The binder covered a patch of methylaspartate mutase from Marinobacter made of a helix rich in polar side chains, a short hydrophobic strand beside it, and the helix and tail at the end of the chain. The binder was an antibody Fv, and residues are numbered sequentially along each chain. All structures and effects on binding were computed, and none was measured.

Target: MKKTCSKTVILGVAESDAHVVANKLIEARLEASGYEVVNLGACTPLSEFGQAYENHPESVAILIGTLNGHALQDLSDLLWMKQKFAVNCPVIVGGKLGLSPGKAQRVGQTLLNRGVDALINDIEDVLSYIQQGQYGLAKTG

Starting binder: VH: QVQLQQPGSELVRPGASVKLSCKASGYYFKYRLMHWVKQRPGQGLEWIGNIYPYDGYSNYNEKFKRKATLTVDTSSNTAYMELSSLTSEDSAVYFCTVLAHDYWGQGTSVTVSS VL: DVVMTQTPLSLPVSLGDQASISCRSSQSLEDEGGNIYLHWYLQKPGQSPKLLIYKVSNRASGVPDRFSGSGSGTDFTLKISRVEAEDLGVYFCSQSLDAPYTFGGGTKLEIK

In silico complex, binder last:
């Protein structure tokens, strides 16, 4: 046990989204579980998530919250960002993806095809996901 | 390592229903969309719909919305598709697939015959 | 719904020939980030489809470089520079920009 696993998680809220309360609660829960959190706050563009990963390549996940219904627009460049910054950890998206359950499901489906590794709304399920590791990148879009 | 296991064939009568299974292993079943695709003999592929096992929400091609019902059992990593009110038009091979990762079952051949 | 139109429906070839398959979509397959969600699959007899090319021109893992994809707008092409026996089967283009996801009608590559 000479080296420990990375415990860093990158956390932020999507570029067009200013919601901060859930972001702070998620940060606190991650810290209580022993993670170091690089919290980028609200209104975070994908390039800043990528830059944060470049500065913290040990990171075990990137968590992106979205509550304002603009996830498709805010995350449209996700596959390009993952390639540009050599992102090897899972990208997990959570929050409110649309105004109705049907729209939210269709948006979620699109995001999963465009490089989101998991859609998870419950922080306890996020923690379980991270502990079990990641499965490969999407091959199609 | 990844497997999507489907039964090989089902013989059913017109008007009946059938529930097709797709048992997954070797990947994170709960967090990947499971899709279903129909192929009639010598014909192309039709997307039926998908389901996200984490929350159980399904999205359907409108053509199949009254024909197919998608469910999952996350405790057994199994996806299901129930086809109702079967007619000869439903005779086809039905694949389960995780399209984003190119995982495919071998398909179940459904034959609707009186 | 996005309609995918493939031509030809049947493509007889001799081994070693170049083959070219066309796919046209009824609307743009480009998202806001510039990604184009046009894919190519090969289905060999008795098997499930297998991904060959994703997002127009990217070869899937293990796909030989004699396969290439190109295109823009609504017009896309799959080329096989020298057909081998293992390349025979039915080729499908597909789009995954918007549900319902749709496939072309298929092109059967066969020995003449």
């Amino acid at each position: 046990m000479k080296k420990t696993c990375s415990k860093t998680v990158i956390l932020g809220v999507a570029e067009s989204d200013a919601h901060v309360v859930a972001n702070k609660l998620i940060e606190a829960r991650l810290e209580a579980s022993g993670y170091e959190v690089v919290n980028l706050g609200a209104c975070t563009p994908l390039s800043e998530f990528g830059q944060a990963y470049e500065n913290h390549p040990e990171s075990v996940a990137i968590l992106i919250g979205t509550l304002n219904g603009h996830a498709l627009q805010d995350l449209s460049d996700l596959l390009w960002m993952k390639q540009k910054f050599a992102v090897n950890c899972p990208v997990i998206v959570g929050g409110k993806l649309g105004l109705s359950p049907g729209k939210a499901q269709r948006v979620g489906q699109t995001l999963l095809n465009r490089g989101v590794d998991a859609l998870i709304n419950d922080i306890e399920d996020v923690l379980s996901y991270i502990q079990q590791g990641q499965y490969g990148l999407a091959k199609t879009g | 390592q990844v497997q999507l296991q489907q039964p090989g064939s089902e013989l059913v009568r017109p008007g009946a229903s059938v529930k097709l299974s797709c048992k997954a292993s070797g990947y994170y079943f709960k967090y990947r969309l499971m899709h279903w695709v129909k192929q009639r003999p010598g014909q192309g592929l039709e997307w039926i719909g998908n389901i996200y096992p984490y929350d159980g929400y399904s999205n359907y091609n409108e053509k199949f919305k009254r024909k197919a019902t998608l469910t999952v059992d996350t405790s057994s990593n199994t996806a299901y598709m129930e086809l109702s009110s079967l007619t000869s038009e439903d005779s086809a091979v039905y694949f389960c697939t995780v399209l984003a990762h190119d995982y495919w079952g071998q398909g179940t051949s459904v034959t609707v015959s009186s | 719904d996005v309609v995918m139109t493939q031509t030809p429906l049947s493509l007889p070839v001799s081994l070693g020939d170049q083959a070219s398959i066309s796919c046209r979509s009824s609307q743009s397959l480009e998202d806001e980030g510039g990604n184009i969600y046009l894919h190519w699959y090969l289905q060999k007899p008795g098997q499930s489809p297998k991904l060959l090319i994703y997002k127009v021109s990217n070869r899937a893992s293990g796909v030989p470089d004699r396969f290439s994809g190109s295109g823009s707008g609504t017009d896309f092409t799959l080329k096989i520079s020298r057909v081998e026996a293992e390349d025979l089967g039915v080729y499908f283009c597909s789009q995954s920009l918007d549900a319902p996801y749709t496939f072309g009608g298929g092109t059967k590559l066969e020995i003449k």

Below, binder residues are labelled heavy or light, and all others belong to the target.

When heavy Y31G was applied, predicted binding weakened sharply. Heavy Tyr31, in CDR-H1, had rested against Ala118, Ile120 and Tyr129, and with glycine no reliable pose emerged. This hydrophobic patch probably needed a side chain to cover it.

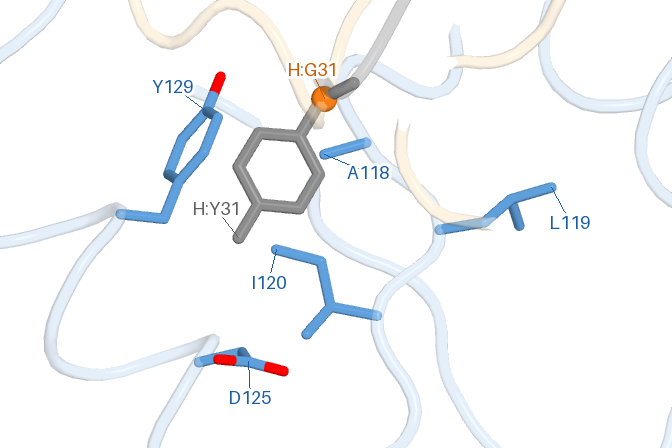
Heavy Y31G beside Ala118, Ile120 and Tyr129, with the old side chain gray, the new one orange and target residues blue, as in all close-ups. The close-ups each come from a single predicted structure, whose polar contacts are dashed; a bond that most other predictions lack is treated as absent in the text.

With heavy R32L + light Y37W, the binder was predicted to hold more tightly, and both swaps were kept. Heavy Leu32 lay against Asp117, whose backbone the arginine had hydrogen-bonded. In CDR-L1, light Trp37 retained the tyrosine's contact with Arg114 and exchanged Gly141 for Leu79. The pose shifted, bringing light Asp31 into a hydrogen bond with Ser76. Broader nonpolar contact may have helped, but neither swap was tested alone.

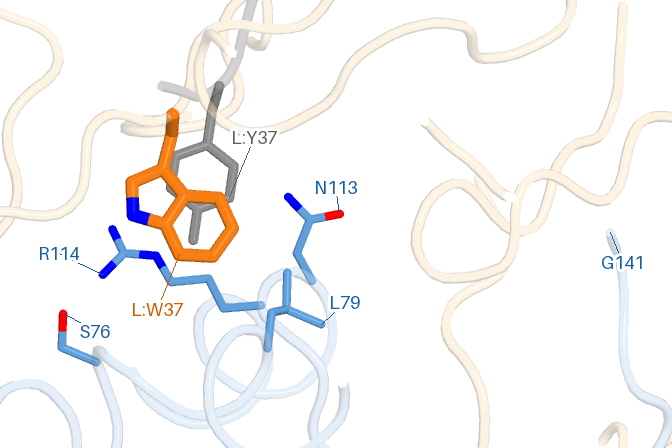
Light Y37W with Ser76, Leu79, Arg114 and Gly141.

The light D31Y variant was expected to associate far less readily than the best design so far. Light Asp31 had a salt bridge with Arg114 and a hydrogen bond to Ser76. Tyrosine touched Leu79 and hydrogen-bonded to Arg114 in a shifted pose, but apparently could not replace the charge pairing.

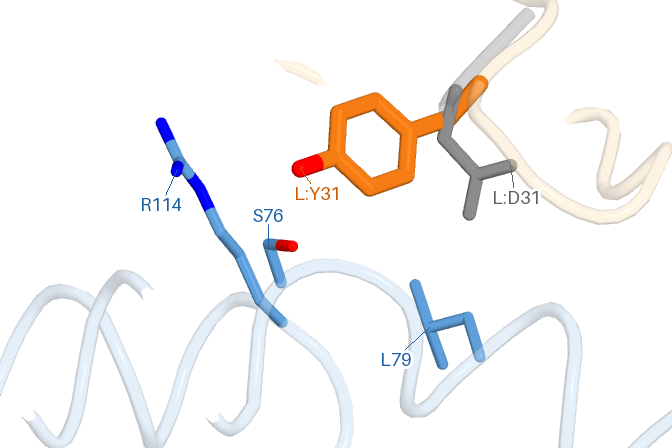
Light D31Y near Ser76, Leu79 and Arg114, with the old binder laid onto the new pose.

Applied to this binder, heavy H101F was predicted to be detrimental. The CDR-H3 histidine had only grazed Asp117 and Thr140, whereas phenylalanine settled against Gly136 and Leu137. Meanwhile, light Asp31 lost Ser76, and light Glu32 lost Leu72 and Gln73, which may have outweighed the new packing.

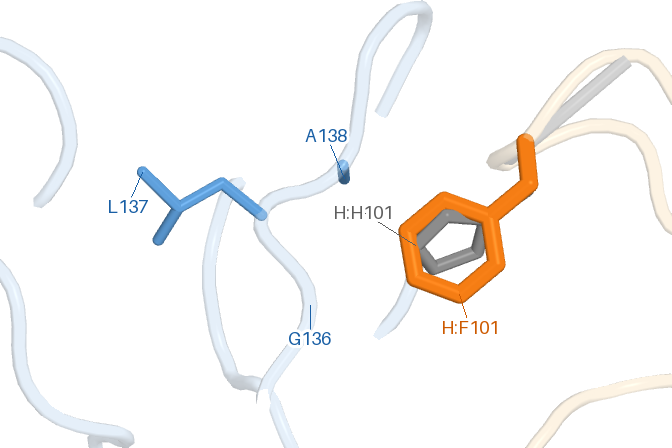
Heavy H101F near Gly136, Leu137 and Ala138, with the old binder laid onto the new pose.

For heavy G26R + L33W, predicted binding moved steeply downward. Heavy Gly26 had merely brushed Gly136 and Leu137, while heavy Leu33 had fitted against Gln109 and Leu112 on the helix. No dependable pose remained. Tryptophan may have crowded the helix, although the arginine could also have contributed.

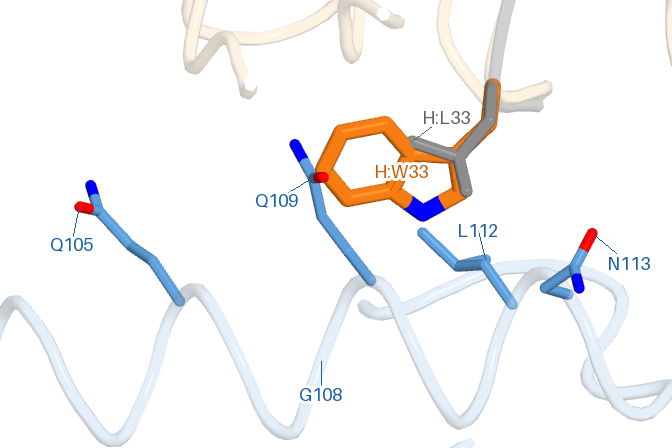
Heavy L33W near Gln109, Leu112 and Asn113, with the variant laid onto the earlier design's pose.

The outcome of heavy Y28W + light D31Y was a large predicted loss of binding. Heavy Tyr28, in CDR-H1, had contacted Tyr129 and Gln132, and in the shifted pose tryptophan lay on Asp125 and Ser128 instead. Light Tyr31 again gave up the salt bridge to Arg114. Since that swap had been so costly alone, little could be concluded about the tryptophan.

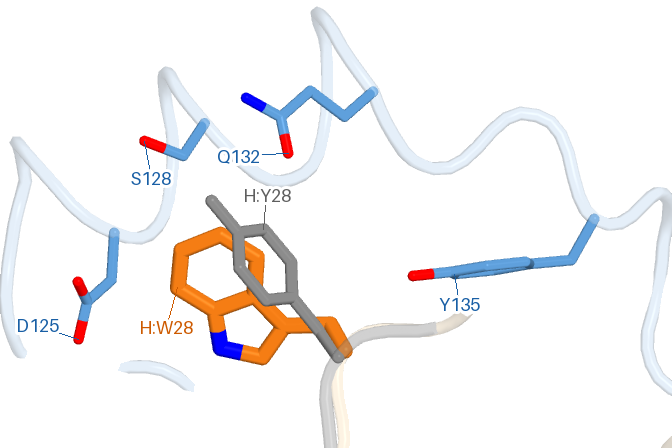
Heavy Y28W near Asp125, Ser128, Gln132 and Tyr135, with the old binder laid onto the new pose.

When heavy Y52M + light K55Y was applied, modelled binding weakened greatly. Heavy Tyr52, in CDR-H2, had covered Leu112 and Leu119 and hydrogen-bonded to the Leu119 backbone. Light Lys55, in CDR-L2, had only skimmed Ser76 and Leu79. The variant found no convincing pose. Losing the ring and hydroxyl of heavy Tyr52 was a plausible cause, though not an isolated one.

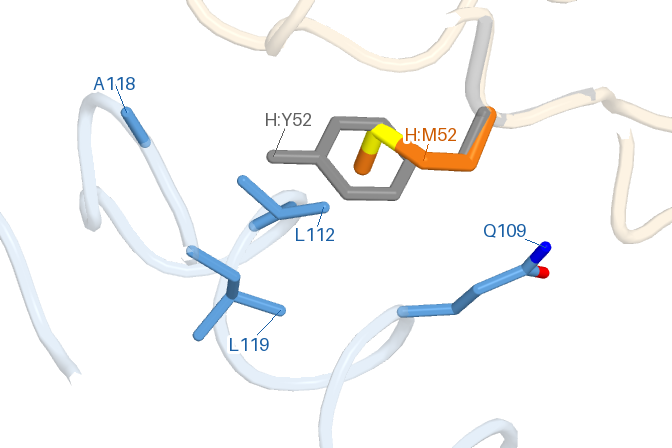
Heavy Y52M near Leu112 and Leu119, with the variant laid onto the earlier design's pose.

Once heavy Y54K was introduced, the binder was expected to bind more tightly, and this became the best design so far. The CDR-H2 tyrosine had engaged Asp125, while lysine hydrogen-bonded to the Leu119 backbone, which heavy Tyr52 released. As the pose shifted, heavy His35 and light Tyr101 gained hydrogen bonds to Asn113, and heavy Asn59 replaced heavy Asn50 on Gln109. A flexible donor probably suited the exposed strand edge and let the binder reseat on the helix.

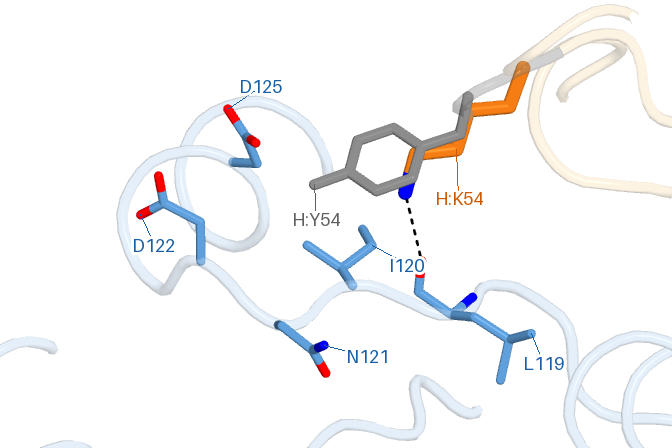
Heavy Y54K with Leu119, Ile120, Asp122 and Asp125.

The heavy K54R + light A60P variant was predicted to associate about as readily as the best design so far, and was not kept. Arginine preserved the bond to the Leu119 backbone, suggesting that either long, basic side chain could serve. Light position 60, in CDR-L2, stayed at the fringe of Gln83.

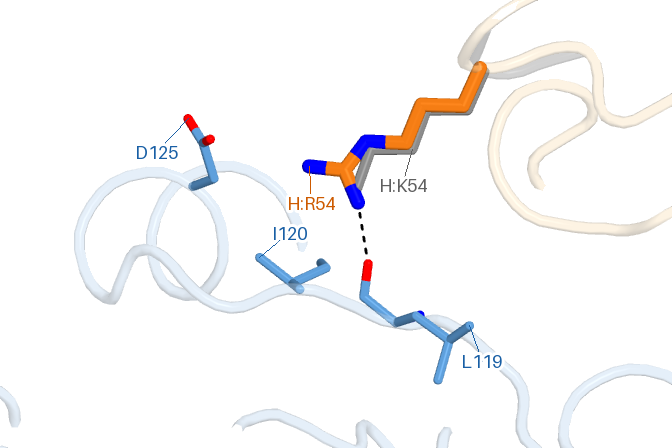
Heavy K54R with Leu119, Ile120 and Asp125.

Applied by itself, heavy L33Y was predicted to be highly detrimental. Leucine had nestled against Gln109 and Leu112, and tyrosine left no trustworthy pose. Together with the earlier tryptophan, this suggested a space too tight for an aromatic ring.

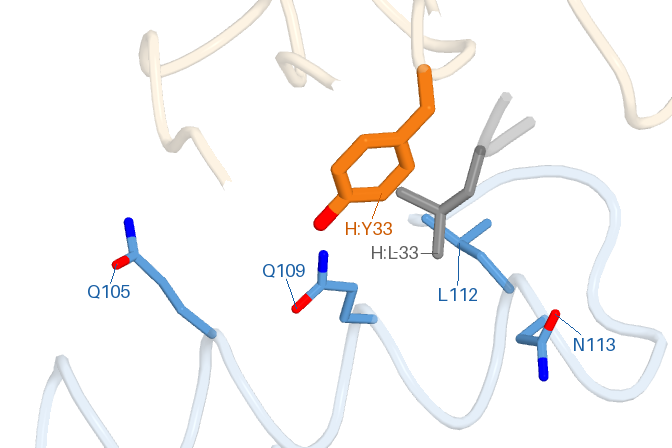
Heavy L33Y with Gln109, Leu112 and Asn113.

For heavy L32K + light L97V, the predicted direction was downward. Heavy Lys32 replaced leucine's packing on Asp117 with a salt bridge and a bond to its backbone, while heavy Asn50 took Gln109 back from heavy Asn59. Light position 97, in CDR-L3, remained marginal to Arg114. The contacts did not explain the loss, though an exposed salt bridge often barely repays the cost of shedding water.

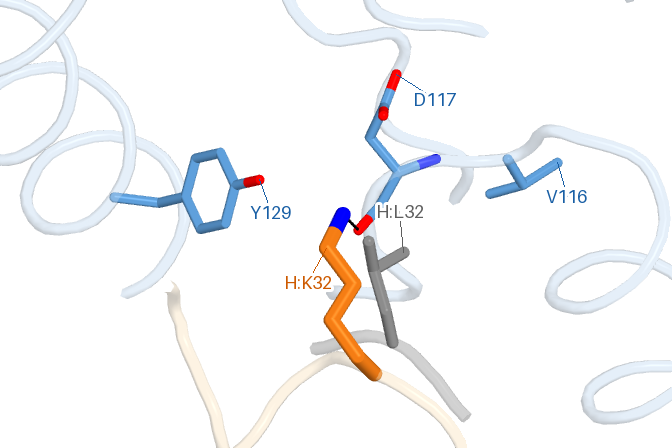
Heavy L32K with Val116, Asp117 and Tyr129.

The outcome of heavy Y57F + light S96A was a predicted gain in binding, and both swaps were carried forward. In CDR-H2, phenylalanine leaned on Gln105 just as tyrosine had. In CDR-L3, alanine came lightly against Asn113 and Arg114, where serine had made no steady contact. Each swap removed a hydroxyl, perhaps easing burial, but such small contact changes left the cause uncertain.

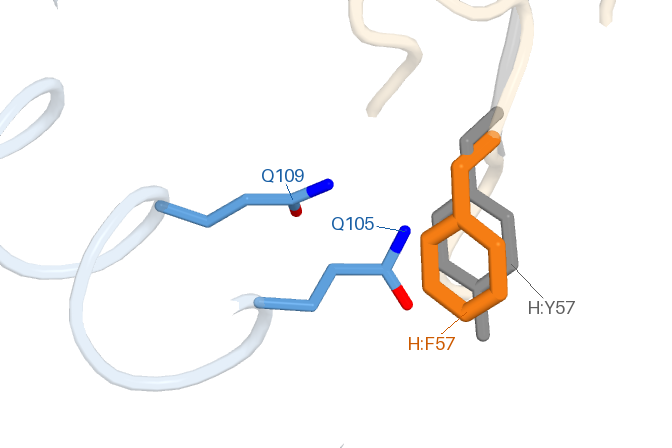
Heavy Y57F with Gln105 and Gln109.

When heavy F57Y + light N35S was applied, predicted binding stayed essentially unchanged, so neither swap was retained. The restored tyrosine touched Gln109 as well as Gln105, and serine kept the asparagine's hydrogen bond from CDR-L1 to Ser76. Either ring seemed acceptable at heavy position 57, unless the two swaps had offset each other.

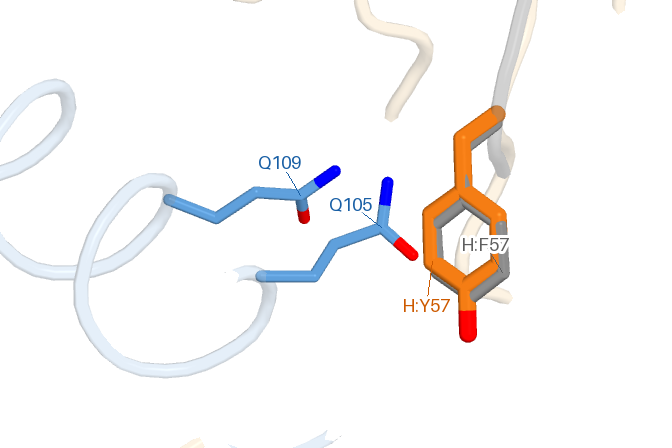
Heavy F57Y with Gln105 and Gln109.

With heavy Y31L + L33R, the binder was expected to hold far more loosely. The swaps removed the ring on Ala118, Ile120 and Tyr129 and put a charge where leucine had met Gln109 and Leu112. No credible pose formed. Both positions had already proved sensitive, so either could have been responsible.

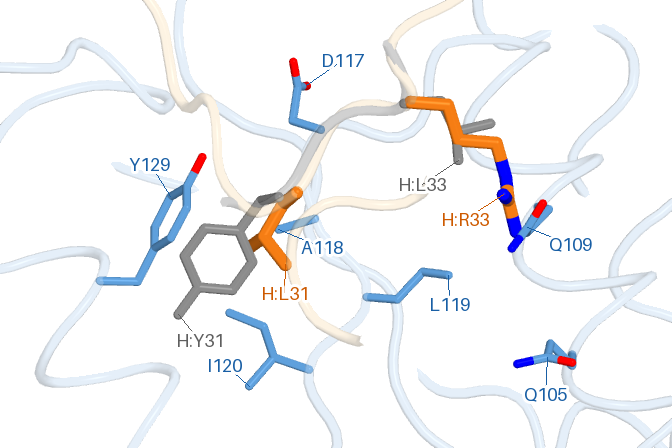
Heavy Y31L + L33R near Gln109, Ala118, Ile120 and Tyr129, with the variant laid onto the earlier design's pose.

The heavy Y28K + Y31F variant was modelled as associating about as readily as the best design so far, which stayed in place. Heavy Lys28 kept the hydrogen bonds to the Tyr129 and Gly133 backbones but let go of Gln132 and Leu137. Although the pose shifted, heavy Phe31 still covered Ala118, Ile120 and Tyr129, suggesting that the ring mattered more there than the hydroxyl.

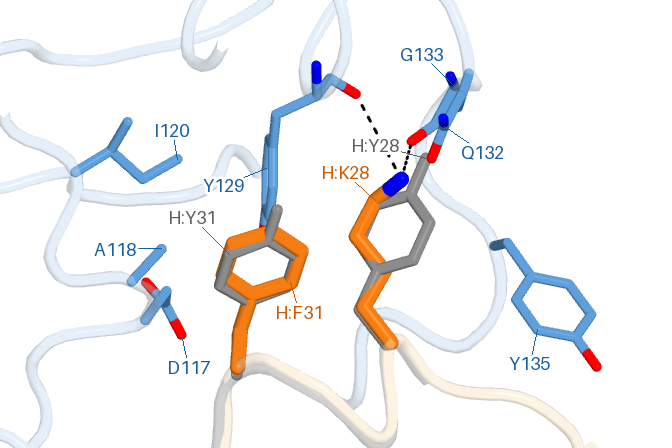
Heavy Y28K + Y31F with Ala118, Ile120, Tyr129, Gln132 and Gly133.

Applied to this binder, light Y101E was predicted to be severely detrimental. The CDR-L3 tyrosine had lain against Asn113, and glutamate gave no reliable pose. Replacing a broad ring with a charge probably left that spot poorly packed and costly to bury.

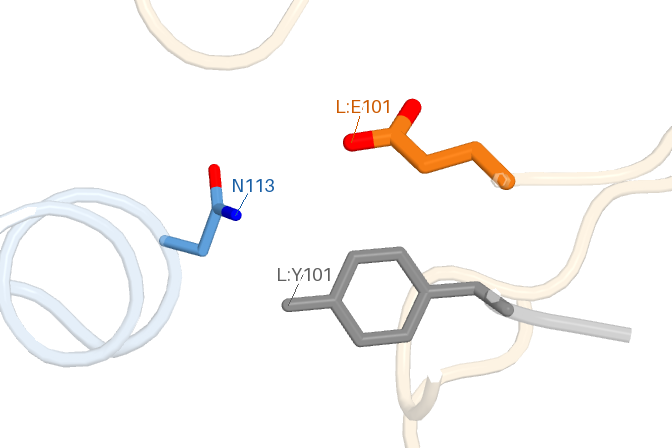
Light Y101E with Asn113.

For heavy A100N, predicted binding moved downward. Both side chains contacted Asn113 from CDR-H3, but with asparagine, light Trp37 and Lys55 lost Ser76 and light Tyr54 lost Trp80. New contacts, including heavy His101 to Asp117, evidently did not compensate. The larger side chain may have disturbed how the light chain sat.

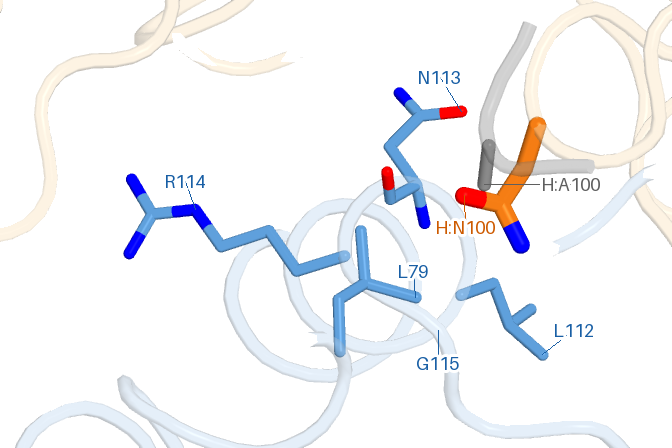
Heavy A100N with Leu112, Asn113 and Arg114.

The best design overall carried heavy R32L + Y54K + Y57F and light Y37W + S96A. It was predicted to bind far better than the start, with a confidently modelled interface.

Final binder: VH: QVQLQQPGSELVRPGASVKLSCKASGYYFKYLLMHWVKQRPGQGLEWIGNIYPKDGFSNYNEKFKRKATLTVDTSSNTAYMELSSLTSEDSAVYFCTVLAHDYWGQGTSVTVSS VL: DVVMTQTPLSLPVSLGDQASISCRSSQSLEDEGGNIWLHWYLQKPGQSPKLLIYKVSNRASGVPDRFSGSGSGTDFTLKISRVEAEDLGVYFCSQALDAPYTFGGGTKLEIK

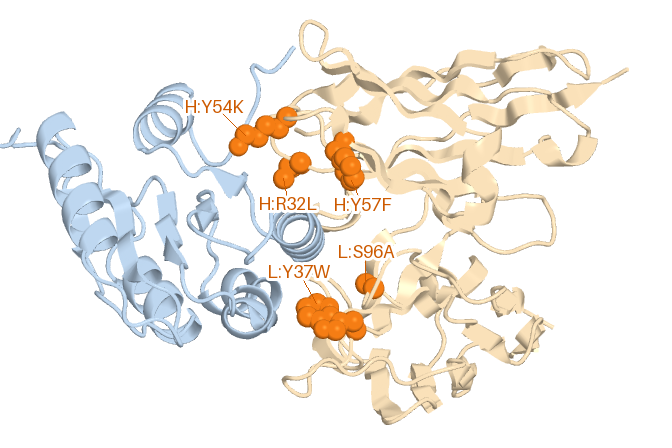
The final complex, with the target pale blue, the binder pale orange and side chains that differ from the start as orange spheres.

The predictions favored a binder that gripped the helix from Gln105 to Arg114 and the neighboring strand. They favored an aromatic ring at heavy 31 over Ala118, Ile120 and Tyr129, leucine at heavy 33 against Gln109 and Leu112, and lysine or arginine at heavy 54 for the Leu119 backbone. Around Asn113 they preferred tyrosine at light 101 and a small alanine at heavy 100, and Arg114 was best met by aspartate at light 31. Leucine at heavy 32, tyrosine at heavy 52, tryptophan at light 37 and alanine at light 96 had support only from paired swaps, while heavy 28 and 57 appeared more tolerant.

The changes to avoid, by these predictions, were removing the ring at heavy 31 or light 101, enlarging heavy 33 or 100, placing phenylalanine at heavy 101, and trading the Arg114 salt bridge for aromatic packing.